Side-chain edits in a minibinder against a Nocardia polyketide cyclase

Target, the polyketide cyclase (possibly one domain of it): MYLLADTEKAVPCSITDAFAYVSDLENFARWFPGVEMVTADDELPAGVVGKRYLETVTLPTGRRTTIPLRVREACAPVRLVTEGSFALLLPRMEIDLSPLDAEHCVIRWRMYSRVGTRLLRWTLLPVAAITMQRRAQVGLRNLAQLLGTDRGEP

Starting binder, 67 residues: MKLSKSEYYEKVNEEKQEALEYLDENGLFEKFIKEVGLDEFLELFIGYDKKTVKKMKKKFKEFKEKQ

Computed backbone of the complex, before any changes:
């Protein structure tokens, strides 16, 4: 797999509460830049392996597209993995959480491309990685702010 | 049986992935992009509407038959 982004940030939230928030991918648009909307496309609960979503996203080109997502791994409260079927990218998102104390945890956000196509790996993916890393850094900052407001922080 | 929206998009993406793998394995990406144009290539491989999907399949089939 081709690494597109790898970033982490401590958040002022218990690991259980942080996992509950990030594992519901309908929340993703509230914190991750470039994501317009994520909607569930089945009746499975959030954080369940096999759950399906439709993600509407703005590509670096400015064009909007929809990416179908499936939850591939879920181990509450420490790990969530999704995979998308967008043929030009085949994205895999990995969220790993580790506790710092009862009211703080570290969230690591990684994105990979599962594309095996050599031309795409040598041209499109390096460019996508620059954008994705920047979005991930902003996204985790936004997430930390959102999770901090539940503690009454300004 | 009627596919859900997710199932339809996944099926379309599987077909697009098969086409991309063919072009890569045979060294045909540049030739295909020259034949259809870069803008059209992106349109064909991003869109999910039935007209675009039908056009993508037709263009790829015609290209493959010429090889």
């Amino acid at each position: 797999m081709y690494l597109l982004a790898d970033t982490e940030k401590a958040v002022p939230c218990s690991i259980t509460d942080a996992f509950a928030y990030v594992s519901d991918l309908e929340n993703f648009a509230r914190w991750f830049p470039g994501v317009e909307m994520v909607t569930a496309d089945d009746e499975l609960p959030a954080g369940v392996v096999g759950k399906r979503y439709l993600e509407t996203v703005t590509l670096p080109t400015g064009r909007r597209t929809t990416i179908p997502l499936r939850v591939r791994e879920a181990c509450a409260p420490v790990r969530l993995v999704t995979e998308g079927s967008f043929a030009l990218l085949l994205p895999r998102m990995e969220i790993d959480l580790s506790p710092l104390d009862a009211e703080h945890c570290v969230i690591r956000w990684r994105m990979y491309s599962r594309v095996g196509t050599r031309l795409l790996r040598w041209t499109l993916l390096p460019v996508a990685a620059i954008t994705m890393q920047r979005r991930a850094q902003v996204g985790l900052r936004n997430l930390a702010q959102l999770l901090g407001t539940d503690r009454g922080e300004p | 049986m009627k596919l859900s929206k997710s199932e339809y998009y996944e099926k379309v993406n599987e077909e697009k992935q098969e086409a991309l793998e063919y072009l890569d394995e045979n060294g045909l990406f540049e030739k295909f992009i020259k034949e259809v144009g870069l803008d059209e290539f992106l349109e064909l491989f991003i869109g999910y509407d039935k007209k675009t999907v039908k056009k993508m399949k037709k263009k790829f089939k015609e290209f493959k038959e010429k090889q």

The site ran from the target's Asp41 across strands bearing Arg52, Leu54, Arg63, Thr66, Pro68 and Arg70, over the Ser85 to Leu90 loop, to Thr117, Arg118 and Leu119. The binder laid its first helix along this surface, with further contacts from its second and third helices and a loop. Each candidate was made from the template, the best design up to that point, and compared with it. All structures and outcomes here were computed, and no affinity was measured.

1. Glu10Asp left the prediction essentially level. In the binder's first helix, Glu10 had formed salt bridges with the target's Arg52 and Arg70 and rested against Pro68. The shorter aspartate kept the Arg52 bridge, gave up the other contacts and hydrogen-bonded to the target's Ser85. Retaining the negative charge probably made this an even trade. The template stayed as it was.

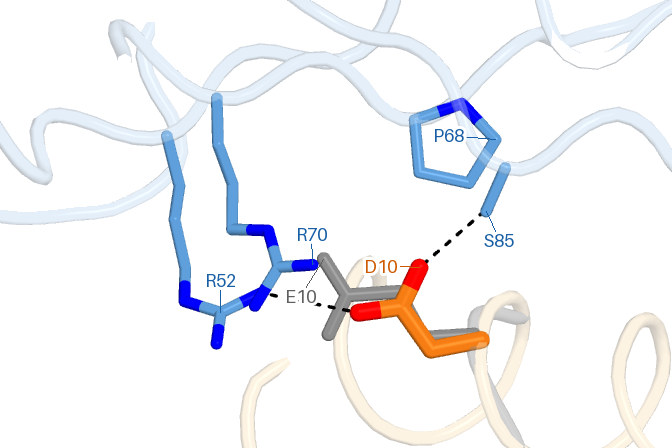
Glu10Asp with target Arg52, Pro68, Arg70 and Ser85; close-ups show old side chains in gray, new ones in orange and target residues in blue. In every panel, a dashed line is a polar contact in that particular model; a bond that most other predictions lack is treated as absent in the text.

2. Lys5Tyr + Glu7Lys came out far behind in the prediction. Near the start of the first helix, Lys5 had lain against the target's Leu54, and Glu7 had paired with its Arg52. The candidate could not be placed reliably on the target. A lysine facing an arginine may have been repelled, but the effect of the bulky tyrosine could not be separated from that.

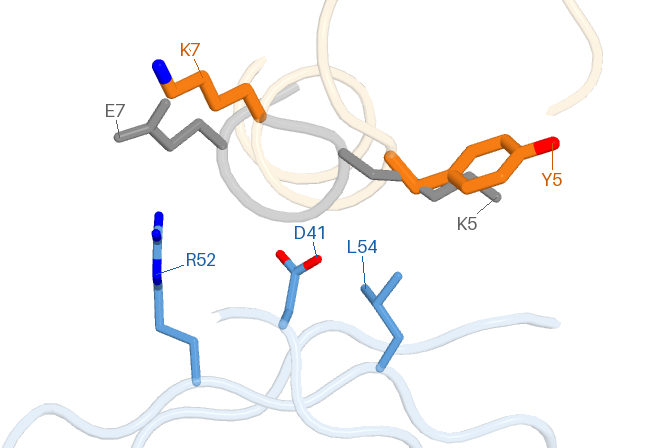
Lys5Tyr + Glu7Lys with target Asp41, Arg52 and Leu54.

3. Asn13Pro was predicted to be severely damaging. From the middle of the first helix, Asn13 had nestled against the target's Ser85, Phe86 and Ala87, hydrogen-bonding to the backbone of Ser85 and Ala87. With proline, no dependable binding arrangement emerged. Proline lacks a polar side chain and tends to kink helices, and either feature could have contributed.

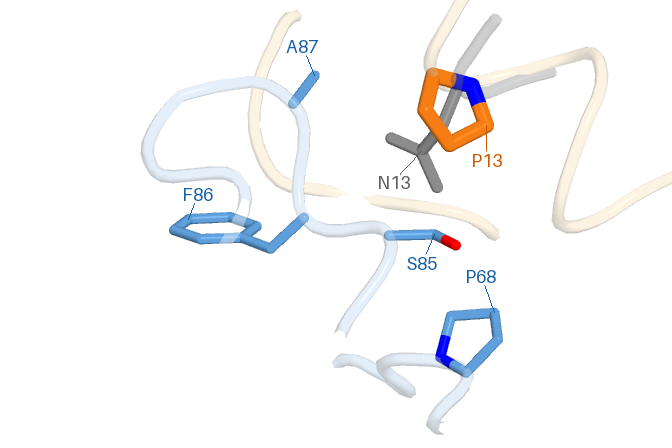
Asn13Pro with target Pro68, Ser85, Phe86 and Ala87.

4. Glu10Gln brought a large predicted loss, and the binder's position became uncertain. Glutamine has nearly the shape of glutamate but cannot form its salt bridges with the target's Arg52 and Arg70. Since aspartate had been tolerated, charge appeared to matter more than length here.

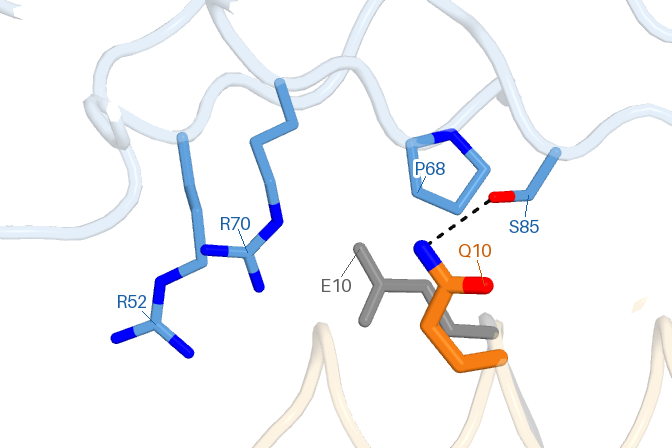
Glu10Gln with target Arg52, Pro68, Arg70 and Ser85.

5. Glu43Trp ranked far lower. Glu43, in the binder's third helix, had made a salt bridge with the target's Arg63, and the tryptophan candidate yielded no trustworthy model of the complex. Removing the charge, adding a large ring, or both may have unsettled this part of the interface.

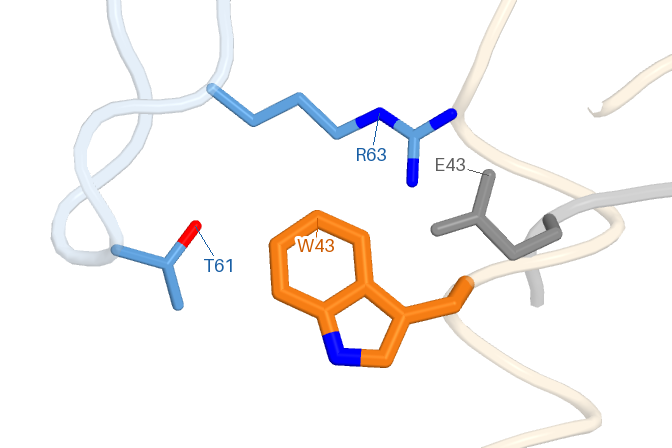
Glu43Trp with target Thr61 and Arg63.

6. Lys5Arg was predicted to be tolerated, with no real change in rank. Arginine leaned on the target's Leu54 as lysine had. Both offer a hydrocarbon stem ending in a positive charge, which probably made them interchangeable. The template kept Lys5.

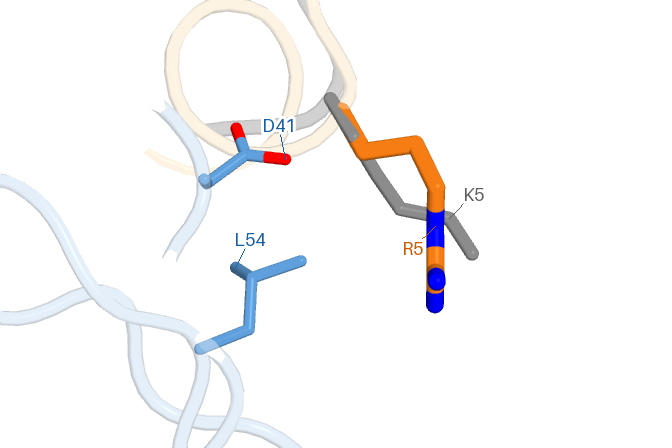
Lys5Arg with target Asp41 and Leu54.

7. Gln17Lys came out ahead in the prediction and was carried into the template. This first-helix position touched the target's Leu90 both before and after. Elsewhere, the binder's Ser4 gained a hydrogen bond to the target's Asp41, while its Ser6 lost one. Lysine's longer stem may have suited the leucine, although the contacts gave no clear explanation for the gain.

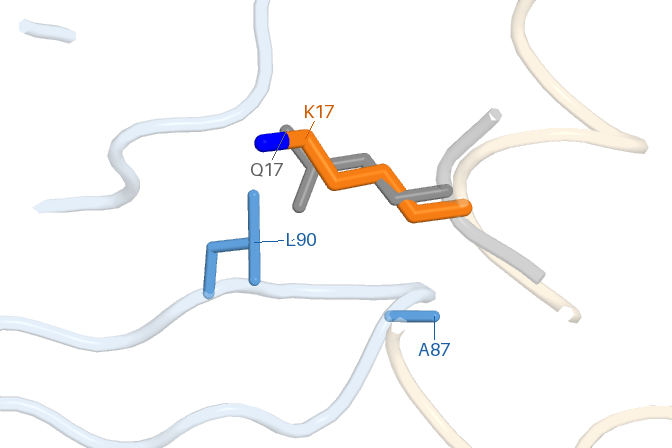
Gln17Lys with target Ala87 and Leu90.

8. Ser4Asp was markedly inferior by the score. Ser4, in the loop preceding the first helix, had hydrogen-bonded to the target's Asp41, whereas aspartate made no lasting contact. Placing one carboxylate near another was probably unfavorable. At the other end of the helix, the binder's Asp24 also lost a backbone hydrogen bond and its salt bridge with the target's Arg118.

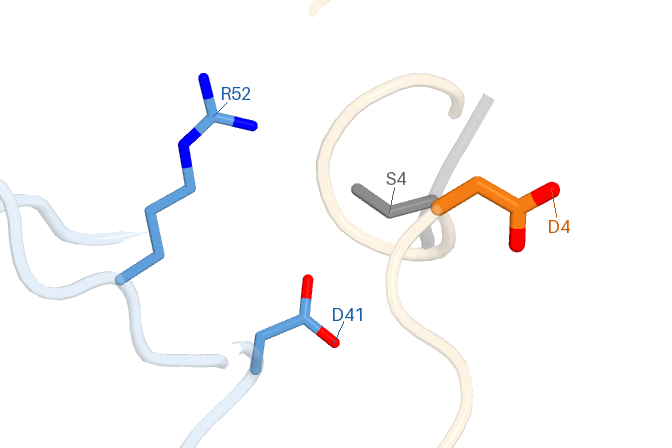
Ser4Asp with target Asp41 and Arg52.

9. Lys5Met ranked lower than the template. Methionine preserved the contact with the target's Leu54, but the binder's Asn13 no longer lay against the target's Ala87. A more hydrophobic residue thus brought no benefit beside the leucine. The polar tip shared by lysine and arginine may have been useful at this edge of the site.

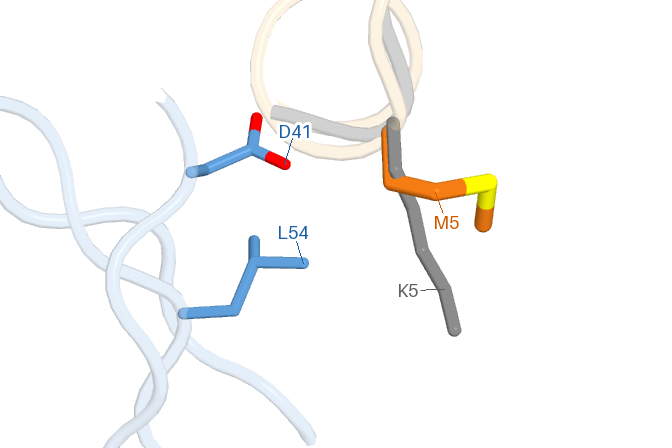
Lys5Met with target Asp41 and Leu54.

10. Asn13Glu + Asp24Leu fell far behind in the prediction. Glu13 kept the backbone hydrogen bond to the target's Ala87 but not the one to Ser85. Late in the first helix, Asp24 had held the target's Arg118 through a salt bridge and backbone hydrogen bonds; leucine replaced these with nonpolar contacts to the target's Thr117, Leu119 and Leu120. The binder's Phe45 also left the target's Leu88. Lost polar pairing was a plausible cause, though neither edit could be blamed individually.

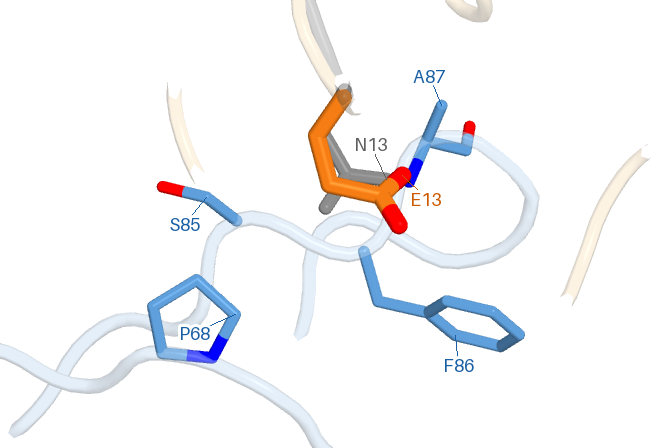
Asn13Glu with target Pro68, Ser85, Phe86 and Ala87.

11. Asn13His + Lys17Ile produced a predicted loss. Histidine still fitted against the target's Ser85 to Ala87 and bonded to the Ser85 backbone, but the hydrogen bond to Ala87 was gone. Ile17 touched the target's Ala87 as well as Leu90. Farther off, the binder's Ser4 and Ser6 lost contacts with the target's Asp41, although Ser6 regained a side-chain hydrogen bond. The added packing apparently did not make up for the losses, and the two edits' shares remained unknown.

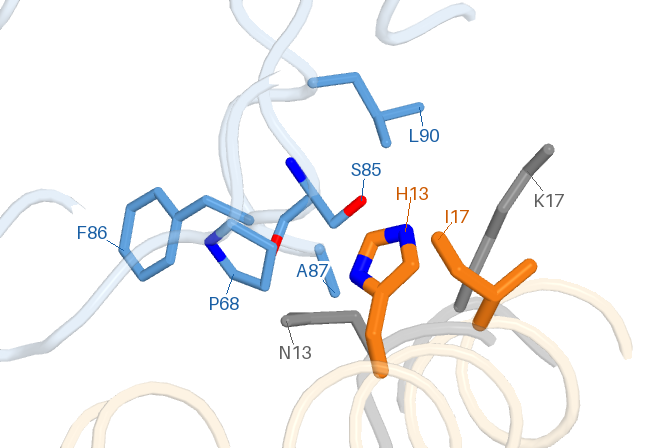
Asn13His + Lys17Ile with target Pro68, Ser85, Phe86, Ala87 and Leu90.

12. Asp49Ile was predicted to be highly damaging, and the complex could no longer be modelled with confidence. Asp49 sat in the loop after the binder's third helix and had no persistent contact with the target, so no lost interaction explained the result. The aspartate may have helped shape that loop, which carried the interface residue Tyr48.

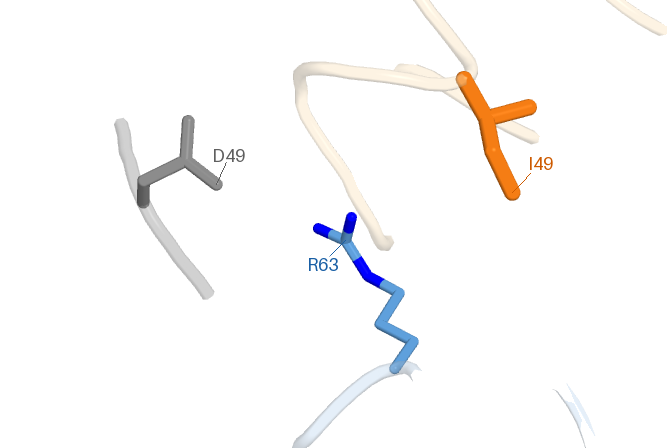
Asp49Ile, laid onto the earlier design's pose, with target Arg63.

13. Glu25Ile ranked much lower. Glu25, near the end of the first helix, had not engaged the target consistently, and isoleucine only grazed the target's Arg118. The binder's Asn13 meanwhile lost its packing against the target's Phe86 and Ala87. Removing an acid near an arginine might have hurt, but the local contacts hardly accounted for so large a drop.

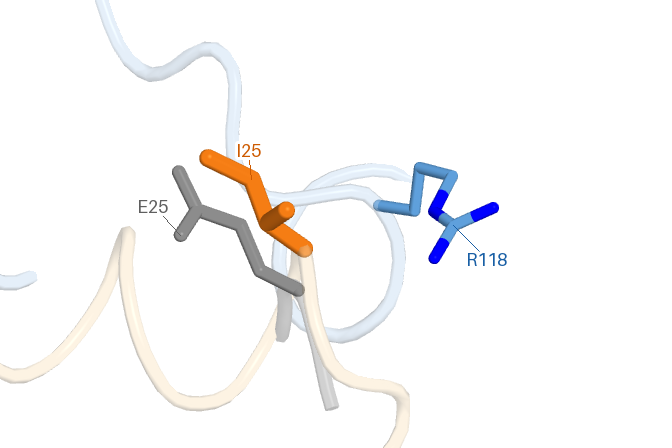
Glu25Ile with target Arg118.

14. With Lys5Gln, the prediction was about even. Glutamine maintained the contact with the target's Leu54, so a positive charge seemed unnecessary. Lysine, arginine and glutamine had performed alike while methionine did worse, suggesting a preference for a flexible side chain with a polar end. Lys5 again remained in the template.

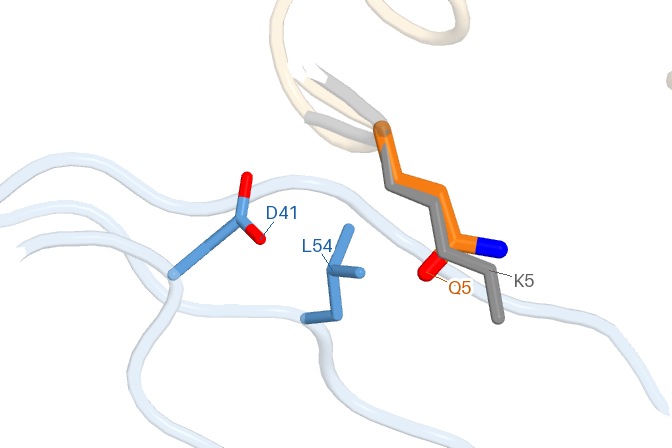
Lys5Gln with target Asp41 and Leu54.

15. Asn13Asp was superior by the score, and this candidate became the template. Asparagine had bonded to the backbone of the target's Ser85 and Ala87; aspartate instead bonded to the Ser85 side chain and the Phe86 backbone. The binder's Glu10 regained a salt bridge with the target's Arg52, while its Asp24 and Tyr48 each lost a hydrogen bond. A compact carboxylate is a good acceptor for hydroxyl and backbone NH groups, which probably suited this loop.

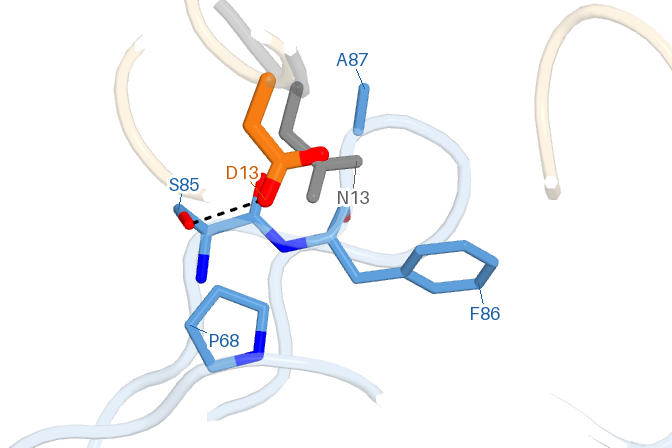
Asn13Asp with target Pro68, Ser85, Phe86 and Ala87.

16. Asp24Tyr caused a steep predicted loss. Tyrosine lay against the target's Thr117 and Arg118 but lacked aspartate's hydrogen bond to the Arg118 backbone. The binder's Phe29 also parted from the target's Thr117, and its Glu10 from the bridge with Arg52. In line with the earlier candidate containing Leu24, packing seemed a poor substitute for a small acceptor at the start of this target helix.

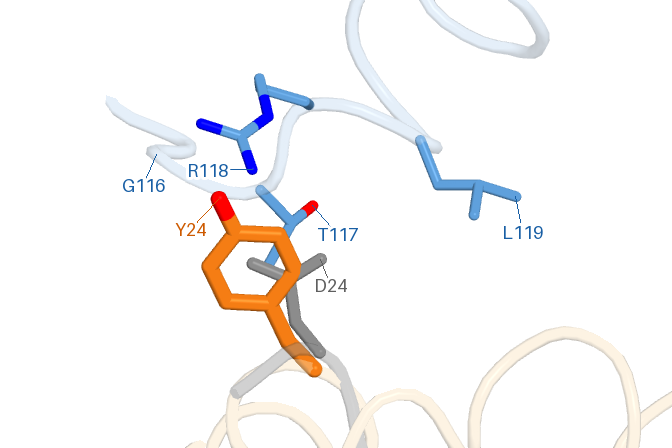
Asp24Tyr with target Gly116, Thr117, Arg118 and Leu119.

17. Lys5Ile + Glu43Pro was far inferior by the score. Isoleucine still met the target's Leu54, and position 43 only brushed the target's Arg63, as it had in this template. The binder's Asp13 gained contacts with the target loop, but Ser6 lost its packing and Glu10 its bridge to the target's Arg52. Proline may have distorted the third helix, and isoleucine lacked a polar tip; the pairing left open which mattered.

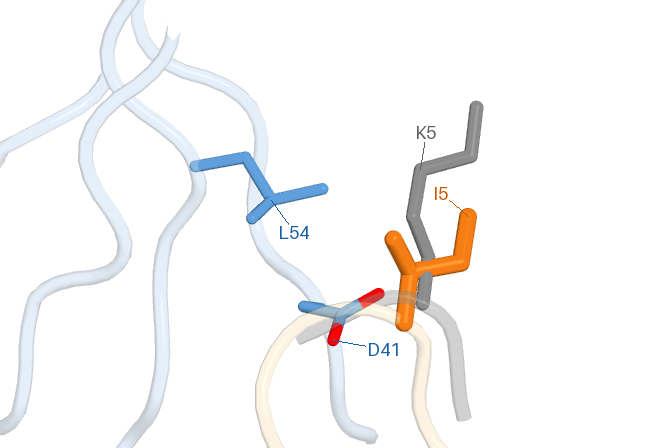
Lys5Ile with target Asp41 and Leu54.

18. Asp13Trp landed well behind in the prediction, a large drop. Tryptophan spread over the target's Pro68, Ser85, Phe86 and Ala87 and hydrogen-bonded to the Thr66 backbone, but gave up aspartate's bonds to Ser85 and Phe86. Taken with the other variants at this position, the result suggested that a short polar group fitted to the loop was worth more than broad coverage.

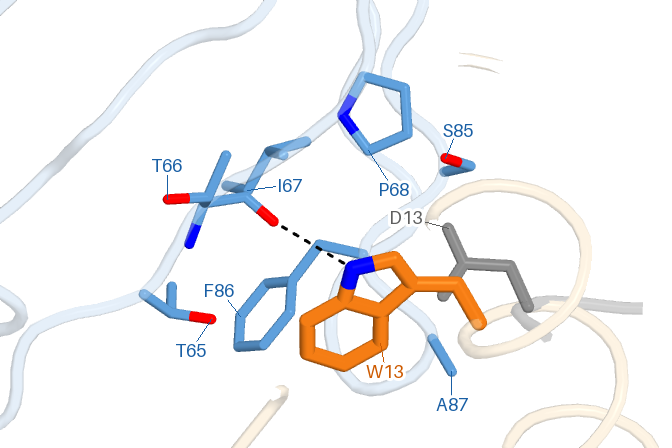
Asp13Trp with target Thr65, Thr66, Ile67, Pro68, Ser85, Phe86 and Ala87.

19. Glu15Tyr + Phe29Leu was predicted to be advantageous, and both edits were kept. Position 15, in the first helix, made no sustained target contact as either residue. In the second helix, Phe29 had touched the target's Thr117, Leu119 and Leu120, whereas leucine touched only Leu119. The binder's Leu20 also withdrew from the target's Leu88. These contacts did not explain the gain, which may have arisen within the binder and could not be assigned to either edit.

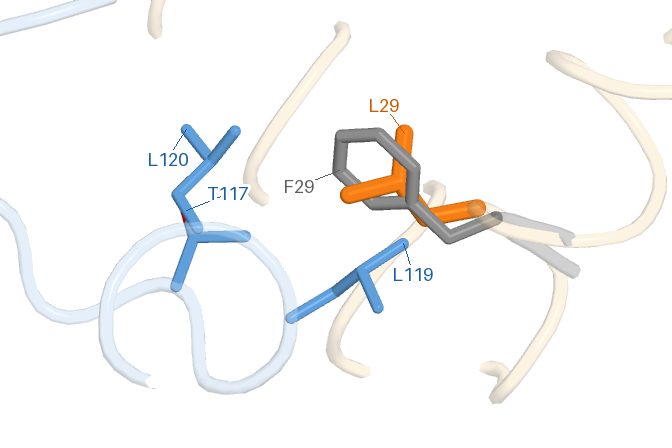
Phe29Leu with target Thr117, Leu119 and Leu120.

The best design overall was candidate 19, carrying Asn13Asp + Glu15Tyr + Gln17Lys + Phe29Leu. It ranked far higher than the starting binder, and its interface was predicted with confidence.

Final binder: MKLSKSEYYEKVDEYKKEALEYLDENGLLEKFIKEVGLDEFLELFIGYDKKTVKKMKKKFKEFKEKQ

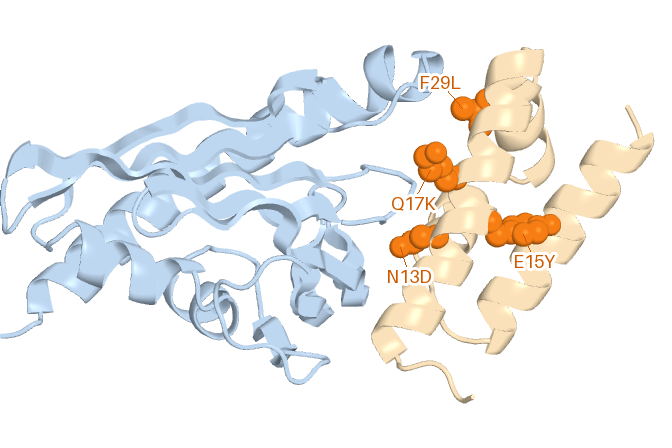
The whole final complex, with the target in pale blue, the binder in pale orange and side chains that differ from the start as orange spheres.

For this target, the predictions favored well-placed acids along the binder's first helix. Position 10 needed a negative charge, glutamate or aspartate, facing the target's Arg52 and Arg70. Position 13 did best with aspartate against the target's Ser85 and Phe86, and position 24 with aspartate at its Arg118. Near the start of the chain, they favored serine at position 4 beside the target's Asp41, and a flexible, polar-tipped residue at position 5 over its Leu54. Lysine was preferred to glutamine at position 17, next to the target's Leu90.

In the final model, the binder's Asp39 and Glu43 paired with the target's Arg63. Nonpolar contacts completed the interface: binder Tyr9 with target Leu54, Thr66 and Pro68; Leu20 with Ala87; Leu29 with Leu119; Phe41 and Phe45 with Leu88; and Ile46 and Tyr48 with Phe86. Of these nonpolar positions, only 29 was varied, so the preferences of the others remained untested.

The predictions argued against neutralizing position 10, placing an acid at position 4, putting proline in the interface helices, or installing large aromatics at positions 13, 24 and 43. They also disfavored isoleucine in place of Glu25 or Asp49, even though neither acid held a steady contact with the target.